# Interface swaps in a nanobody against a YdhG-like protein

The target was a bacterial YdhG-like domain-containing protein. Its modelled binding site lay mainly on strands and adjoining loops, which presented tyrosines, small polar residues and several basic side chains.

Target sequence: MADDSDVTAFLATVPDAQRRADAERLCELAAEVTGAPPALWSGSIIGFGSHHYRYESGREGDTPAIGFSPRKAALVLYYLPDDESLRARLGSHTTGKGCVYVKRLADVDEEVLGELIRAAFQTRNVT

Starting nanobody (VHH, 112 residues): EVQLVESGGGLVQAGGSLRLSCVASGITIDDDLMAWYRQPPGNERDWVATITDDGTYYADSVKGRFTVSRDNAKNTLYLQMNSLEPEDTATYYCWDMEYGIWGQGTLVTVSS

In silico complex, binder last:
């Protein structure tokens, strides 16, 4: 299980200074709005909370309740809700499979982003 | 139904090699963040390797011995395992972050 030191070490490996600073800020924002400590998943995802699923077939597993990964081209934010109103007010982003791409945190409204993160966490996090 | 199905596991002698496959159906894996995990008998599931659209990452215990890759045309994730040790014995699972799903696993047994 990864802890805060693993997350800190991972963030230090992000070579682009702007991406690294944005990832550090996003980590702080997510920790604040979720109340959960950051954890490193799969060596490259900073996750918050835990979500358990079980299919009718009996297959089951765990994922972060929410998370993000700093990538070369963008920050990739996973599992944000499909809230059309909030996403319309978020600022500059694109969408992918189960994720939202943000090039720079300066391009988005952090209050709106925080609400998207909080809503995802409240819906998905199970103890 | 959306599925990830692992294969390629089996019995191998220490020092040997195996290549695991994870075939996706009902989804495409293109640029997804995908990972291999393993669960040794009687233990928790441990992270092994991750592939993203711009890189690969490995747990220290497998670095230099294992290689994760994918073939988007075949919608398949691979794990090449070389220089296998008895400690690598586990059920190996693949995982897709974007869809939040796990495969059912393939057993690898490394004998001394």
């Amino acid at each position: 299980m990864a802890d805060d030191s693993d997350v800190t070490a991972f963030l230090a490996t992000v070579p682009d200074a702007q991406r690294r600073a944005d990832a550090e800020r996003l980590c702080e924002l997510a920790a604040e709005v979720t109340g959960a400590p950051p954890a490193l998943w799969s060596g490259s995802i900073i996750g918050f909370g835990s979500h358990h699923y079980r299919y009718e077939s009996g297959r089951e597993g765990d994922t972060p309740a929410i998370g993000f990964s700093p990538r070369k081209a963008a920050l990739v934010l996973y599992y944000l809700p499909d809230d059309e109103s909030l996403r319309a007010r978020l600022g500059s982003h694109t969408t992918g499979k189960g994720c939202v791409y943000v090039k720079r945190l300066a391009d988005v409204d952090e209050e709106v982003l925080g609400e998207l993160i909080r809503a995802a966490f409240q819906t998905r996090n199970v103890t | 139904e959306v599925q990830l199905v692992e294969s390629g596991g089996g019995l191998v002698q220490a020092g040997g090699s195996l290549r695991l496959s994870c075939v996706a159906s009902g989804i495409t894996i293109d640029d997804d963040l995908m990972a291999w995990y393993r669960q040794p008998p009687g233990n928790e599931r441990d992270w092994v390797a991750t592939i993203t659209d711009d890189g690969t990452y490995y747990a220290d215990s497998v670095k230099g011995r294992f290689t994760v890759s994918r073939d988007n045309a075949k919608n398949t994730l691979y794990l090449q395992m070389n220089s296998l040790e008895p400690e690598d014995t586990a059920t190996y699972y693949c995982w897709d972050m974007e869809y939040g799903i796990w495969g059912q696993g393939t057993l690898v047994t490394v004998s001394s």

All structures and binding effects described here were computed, and none was measured. Numbering is sequential along each chain and follows no antibody scheme. Each mutant was made from, and compared with, the working design, meaning the best one up to that point.

## The end of CDR3 and target Tyr55

The first mutant carried I101V in CDR3, where isoleucine had rested against target Tyr55. Swapped into the working design, I101V did not appreciably alter predicted binding. Valine still reached Tyr55, suggesting that the extra carbon of isoleucine added little. The swap was not kept.

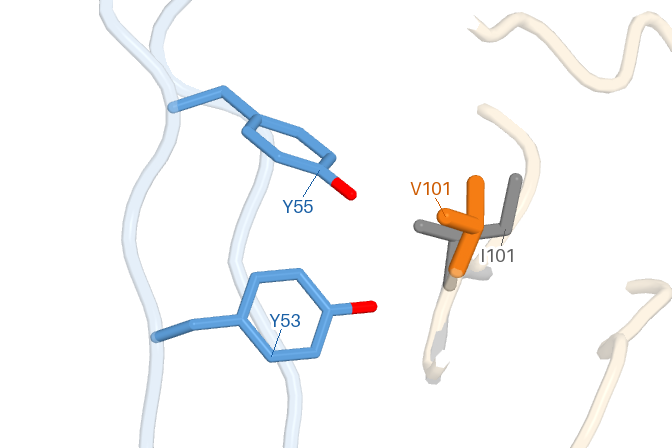
I101V near target Tyr53 and Tyr55, with the old side chain in gray, the new one in orange and target residues in blue. The close-ups each come from a single predicted structure, whose polar contacts are dashed; a bond that most other predictions lack is treated as absent in the text.

## CDR1, CDR2 and target Arg71

In T28W+D53Q, the CDR1 swap replaced a threonine whose backbone hydrogen-bonded to target Lys97, and the CDR2 swap replaced an aspartate salt-bridged to target Arg71. The pair was predicted to be a large setback and was dropped. Trp28 preserved the backbone bond, but Gln53 hardly reached Arg71. Loss of the charge pair was a plausible cause, although a cost from the bulky tryptophan could not be excluded.

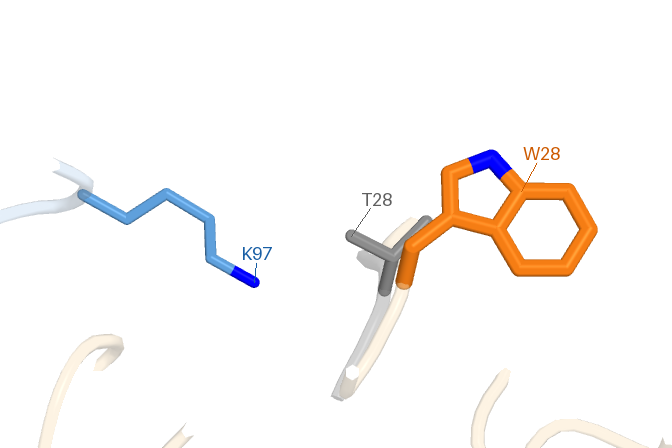
T28W beside target Lys97.

L33Y+T52D changed a CDR1 leucine lying against target Ile45 and a CDR2 threonine lying against target Arg71. The predicted effect was stronger binding, and this mutant became the working design. Tyr33 retained the Ile45 contact, reached target Ser42 and Arg71, and hydrogen-bonded to the target's Ser42 backbone and Ser44. Asp52 formed a salt bridge with Arg71. Binder Tyr57 and Trp95 lost contact with Ser44 and Ile45, respectively. A hydroxyl-bearing ring probably suited this partly polar patch, and a carboxylate the arginine, but neither swap was tested alone.

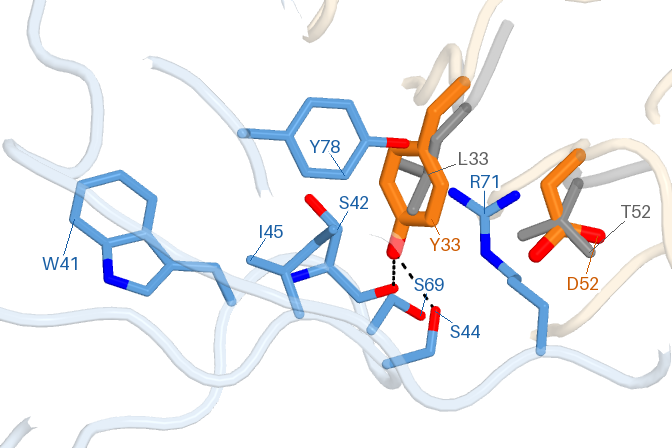
L33Y+T52D among target Ser42, Ser44, Ile45 and Arg71.

## CDR3 between target Tyr78 and Lys97

E98N replaced a CDR3 glutamate that leaned on target Tyr78 and Lys97. Relative to the working design, it made the nanobody a better predicted binder and was carried forward. Asn98 gave up Tyr78, stayed against Lys97 and hydrogen-bonded to that lysine's backbone. The shorter, neutral amide may have fitted this loop better. The gain came even though binder Glu1 lost its contact with target Tyr55 and its salt bridge to target Arg59.

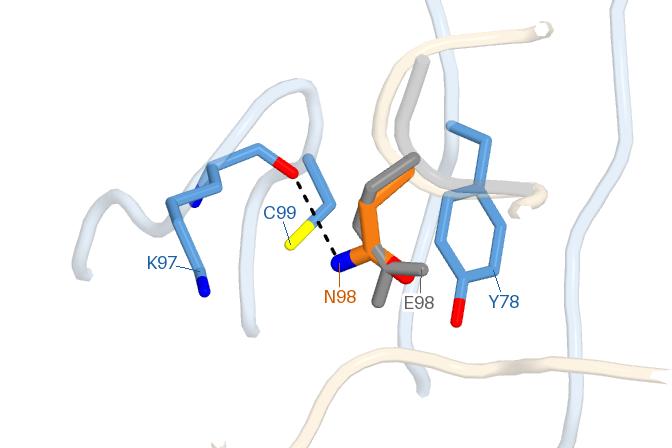
E98N with target Tyr78, Lys97 and Cys99.

## The edges of CDR1 and CDR2

D31N+Y57R altered a CDR1 aspartate and a CDR2 tyrosine, neither of which then touched the target consistently. Applied to this binder, the pair was predicted to be beneficial, and both swaps were retained. Arg57 settled against target Ser44, while Asn31 still had no stable partner. Elsewhere, binder Asp30 gained a salt bridge to target Lys97, binder Tyr33 parted from target Arg71, and binder Glu1 came near the like-charged target Glu56. These contacts did not establish which swap was responsible.

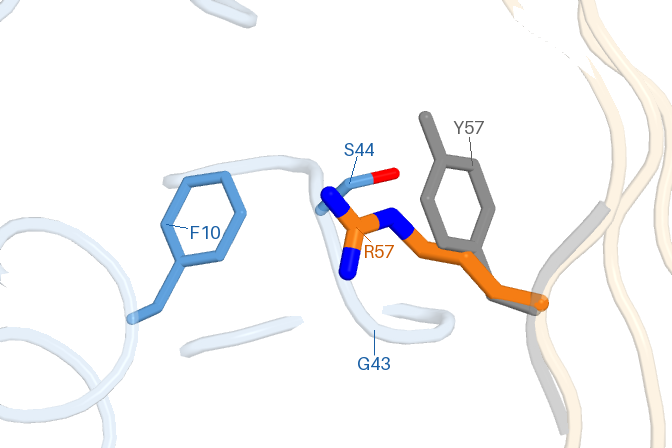
Y57R near target Phe10, Gly43 and Ser44.

## Contacts around target Lys97 and Pro64

D30R reversed the charge of a CDR1 aspartate that held target Lys97 through a salt bridge and a backbone hydrogen bond. Introduced into the working design, it left computed binding about the same and was not adopted. Arg30 lost the salt bridge but kept the backbone bond, which does not require a particular side chain.

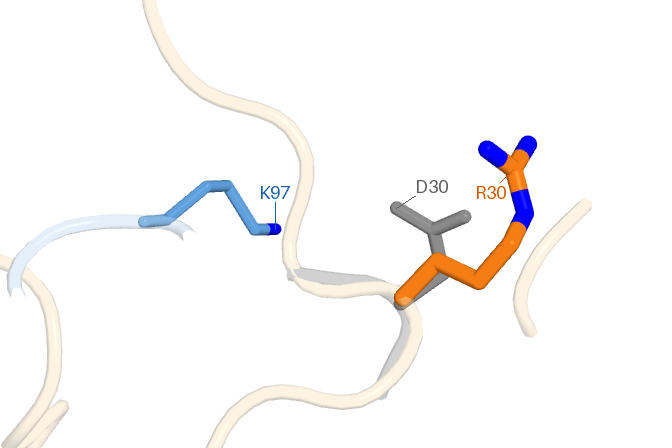
D30R beside target Lys97.

D32Y replaced another CDR1 aspartate salt-bridged to target Lys97. The swap was predicted to be a wash and was set aside. Tyr32 lay against the lysine, and the backbone bonds from binder Thr28 and Asp30 disappeared. New packing may have compensated, including binder Trp95 against target Trp41 and Ser42, and binder Ile101 against target Tyr53.

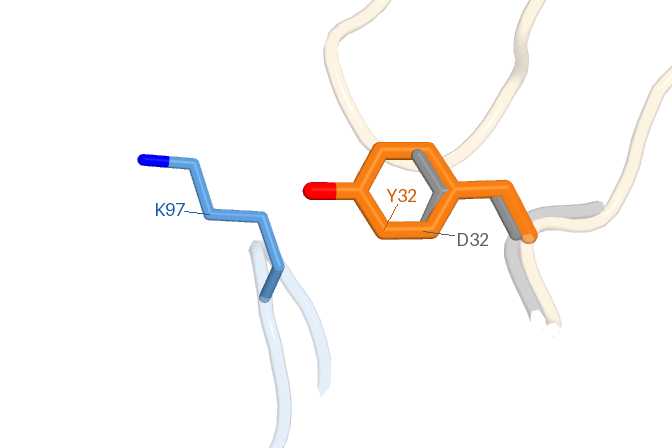
D32Y beside target Lys97.

D32Q exchanged the same salt-bridging aspartate for a neutral amide. Binding was expected to become neither stronger nor weaker, so Asp32 stayed. Gln32 only grazed target Lys97, and the same backbone bonds were lost, this time without new packing. The simpler reading of both mutants was that these CDR1 contacts contributed little.

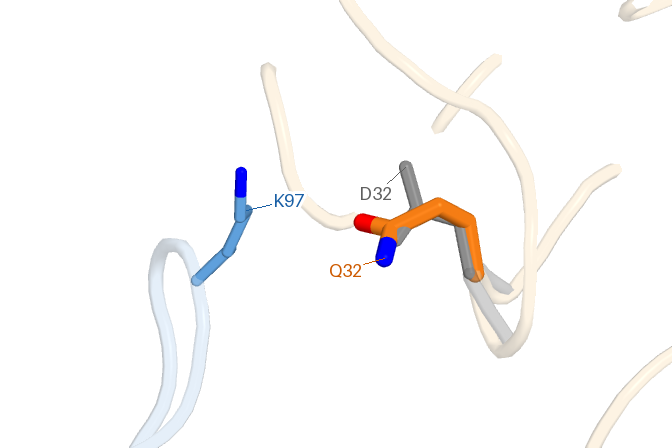
D32Q beside target Lys97.

W95D+N98Q changed CDR3 at the tryptophan covering target Thr63 and Pro64 and at the asparagine bonded to the backbone of target Lys97. Compared with the working design, this was a far poorer predicted binder, and it was discarded. The complex could not be modelled reliably, so no new contacts could be assigned. Putting a small, charged group in place of a packed aromatic ring may have been costly, but the longer amide at position 98 could also have contributed.

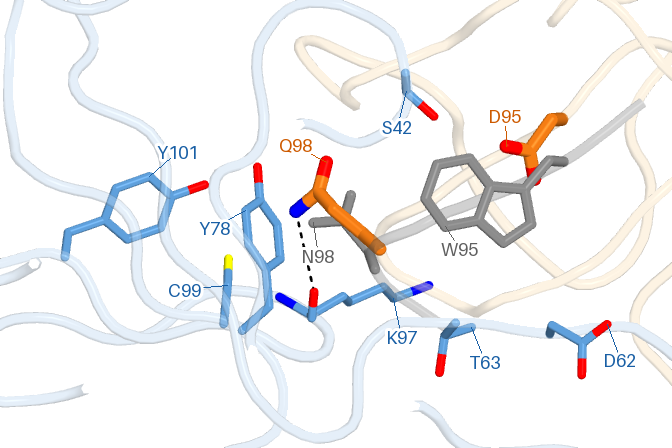
W95D+N98Q with target residues including Ser42, Thr63, Tyr78 and Lys97.

D30Q neutralized the CDR1 aspartate that engaged target Lys97 through both charge and backbone. It was predicted to be neutral for binding and was not kept. Like arginine before it, Gln30 retained only the backbone bond, again suggesting that this salt bridge was dispensable.

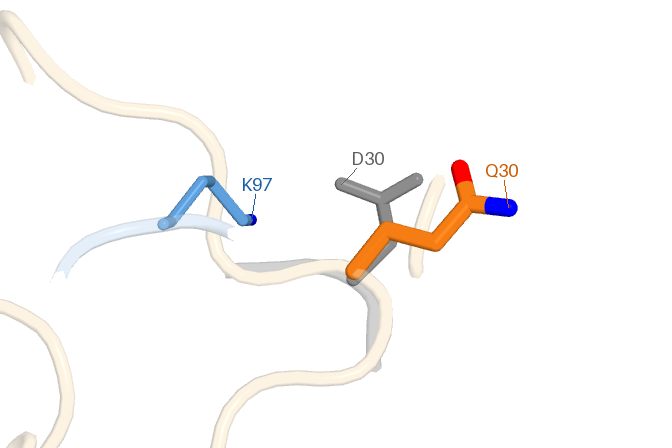
D30Q beside target Lys97.

## The target's Ser42 loop and other parts of the site

T50G+I101E removed a CDR2 threonine hydrogen-bonded to the backbone of target Ser42 and replaced the CDR3 isoleucine next to target Tyr55. In the working design, these swaps severely impaired predicted binding and were rejected. Gly50 made no lasting contact, and binder Tyr33 and Trp47 lost hydrogen bonds to Ser42, although binder Tyr37 gained such a bond. Glu101 looked well accommodated, adding a hydrogen bond to Tyr55 and a salt bridge to target Arg59. Disruption around Ser42 therefore seemed the likelier cause, though the swaps were not separated.

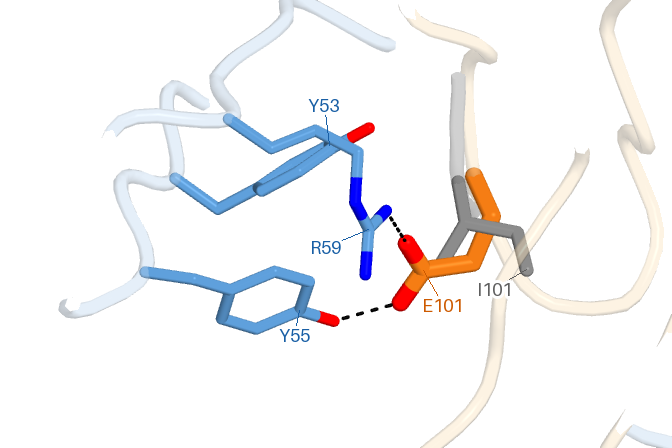
I101E with target Tyr53, Tyr55 and Arg59.

R57Y+W95F reverted the CDR2 arginine touching target Ser44 and shrank the CDR3 ring over target Thr63 and Pro64. The predicted result was a wash, and the working design stood. Tyr57 found no regular partner, while Phe95 kept Thr63 but not Pro64. A smaller aromatic thus appeared tolerable and Arg57 not essential, unless opposing effects had cancelled.

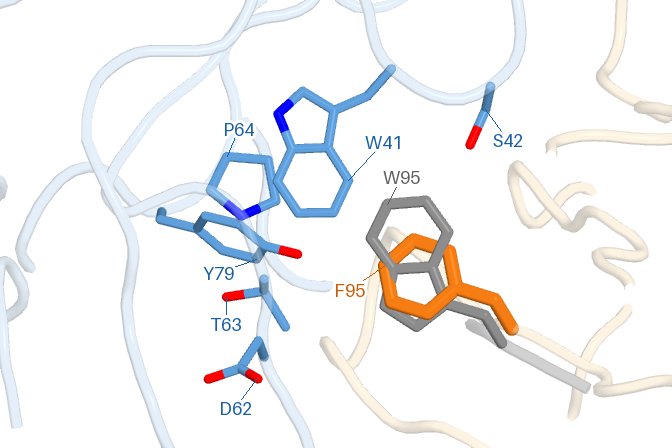
W95F with target residues including Trp41, Thr63 and Pro64.

Y33P+D52S replaced the CDR1 tyrosine engaging target Ser42, Ser44 and Ile45, along with the CDR2 aspartate paired with target Arg71. The expected effect was weaker binding, and neither swap was retained. Pro33 only skimmed target Arg71 and Tyr78, and Ser52 scarcely met Arg71. The lost hydrogen bonds, packing and salt bridge could explain the decline, and proline may also have constrained the backbone. The share due to each position remained unresolved.

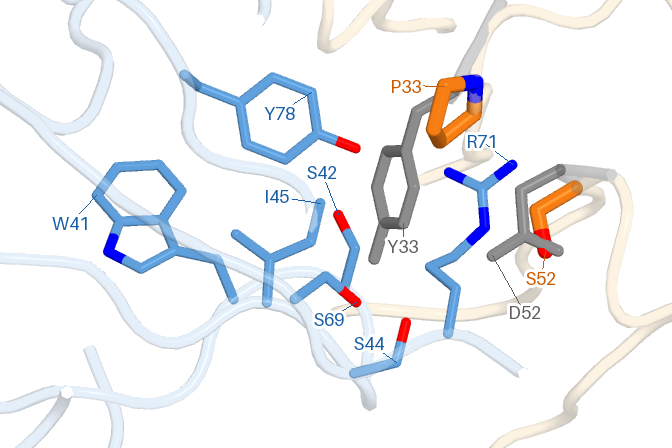
Y33P+D52S among target Ser42, Ser44, Ile45, Arg71 and Tyr78.

## Target Lys97 and the surface beneath CDR3

D32L put a hydrophobic side chain in place of the CDR1 aspartate paired with target Lys97. Relative to the working design, it gave an equivalent predicted binder and was not adopted. Leu32 rested against the lysine, while binder Asn98 stopped packing there and binder Trp95 left target Thr63. Together with the tyrosine and glutamine mutants, this indicated that position 32 did not need a charge.

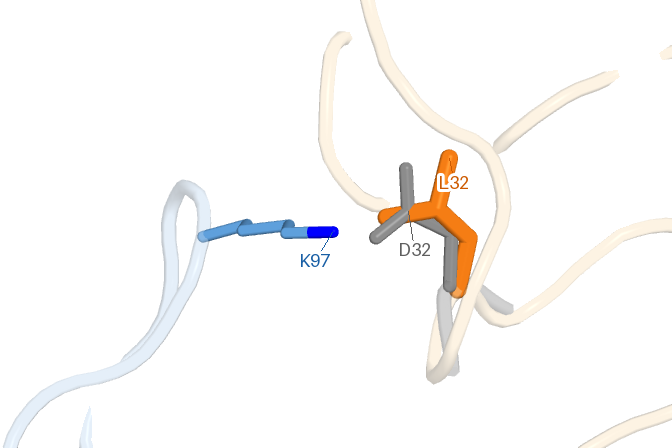
D32L beside target Lys97.

M97L changed the CDR3 methionine nestled among target Ile45, Pro64, Tyr78 and Tyr79, with its backbone hydrogen-bonded to Tyr79. The swap was predicted to be neutral for binding, and methionine remained. Leu97 reproduced all of these contacts, suggesting that a hydrophobic side chain of similar size sufficed.

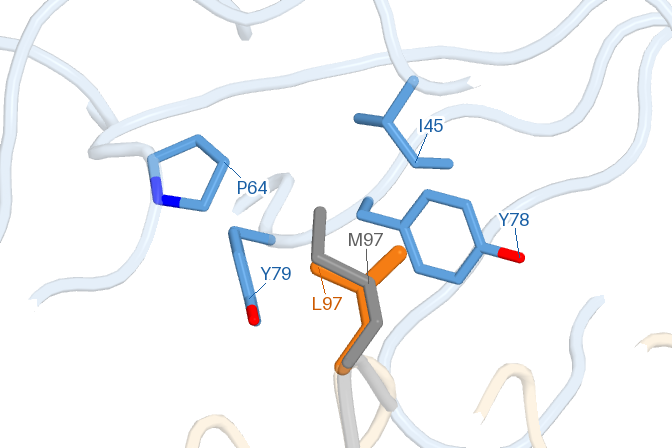
M97L among target Ile45, Pro64, Tyr78 and Tyr79.

A35D+G100I enlarged a CDR1 alanine that brushed target Ser42 and a CDR3 glycine in marginal contact with target Tyr53, Tyr55, Thr63 and Tyr79. Placed in the working design, the pair sharply impaired predicted binding and was dropped. No dependable model of the complex emerged, so contacts could not explain the loss. Aspartate may have buried a charge, or isoleucine may have crowded the interface or disfavored a loop shape open to glycine.

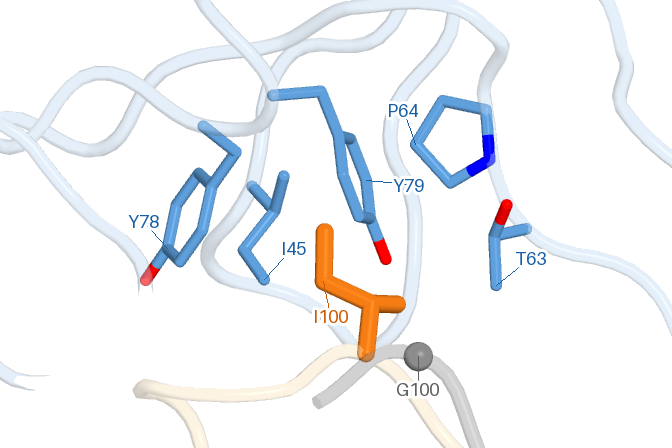
G100I with target Ile45, Thr63, Pro64, Tyr78 and Tyr79.

## The whole interface

The best design overall carried D31N+L33Y+T52D+Y57R+E98N. It was predicted to bind far better than the starting nanobody, and its interface was modelled with confidence.

Final sequence: EVQLVESGGGLVQAGGSLRLSCVASGITIDNDYMAWYRQPPGNERDWVATIDDDGTRYADSVKGRFTVSRDNAKNTLYLQMNSLEPEDTATYYCWDMNYGIWGQGTLVTVSS

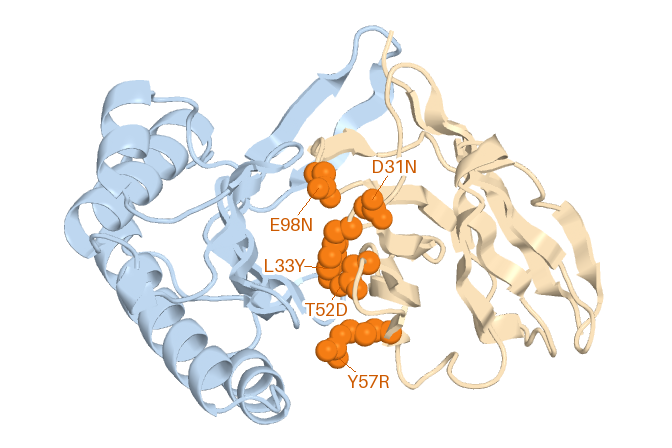
The final complex, with the target in pale blue, the binder in pale orange and side chains that differ from the start as orange spheres.

The predictions favored a binder that surrounded target Ser42 with hydrogen-bonding side chains, here Tyr33, Tyr37, Trp47 and Thr50, and placed acidic residues at positions 52 and 53 near target Arg71. In CDR3, they favored a short amide at 98 for the backbone of target Lys97, the only gain traced to a single swap. They accepted tryptophan or phenylalanine at 95, methionine or leucine at 97, and isoleucine or valine at 101. Binder Trp102 also engaged target Tyr53 and the stretch from Arg59 to Asp62, but was never varied. Asn31 and Arg57 helped as a pair, whereas the charges at binder positions 30 and 32 were individually dispensable.

The predictions argued against stripping side chains from the network around target Ser42, neutralizing the acids near target Arg71, putting aspartate at binder position 35 or 95, and adding bulk at 28, 98 or 100. Glutamate at 101 likewise appeared only in a much poorer predicted binder, despite its added contacts. Each of these cautions came from paired swaps and applied most firmly to the combinations tested.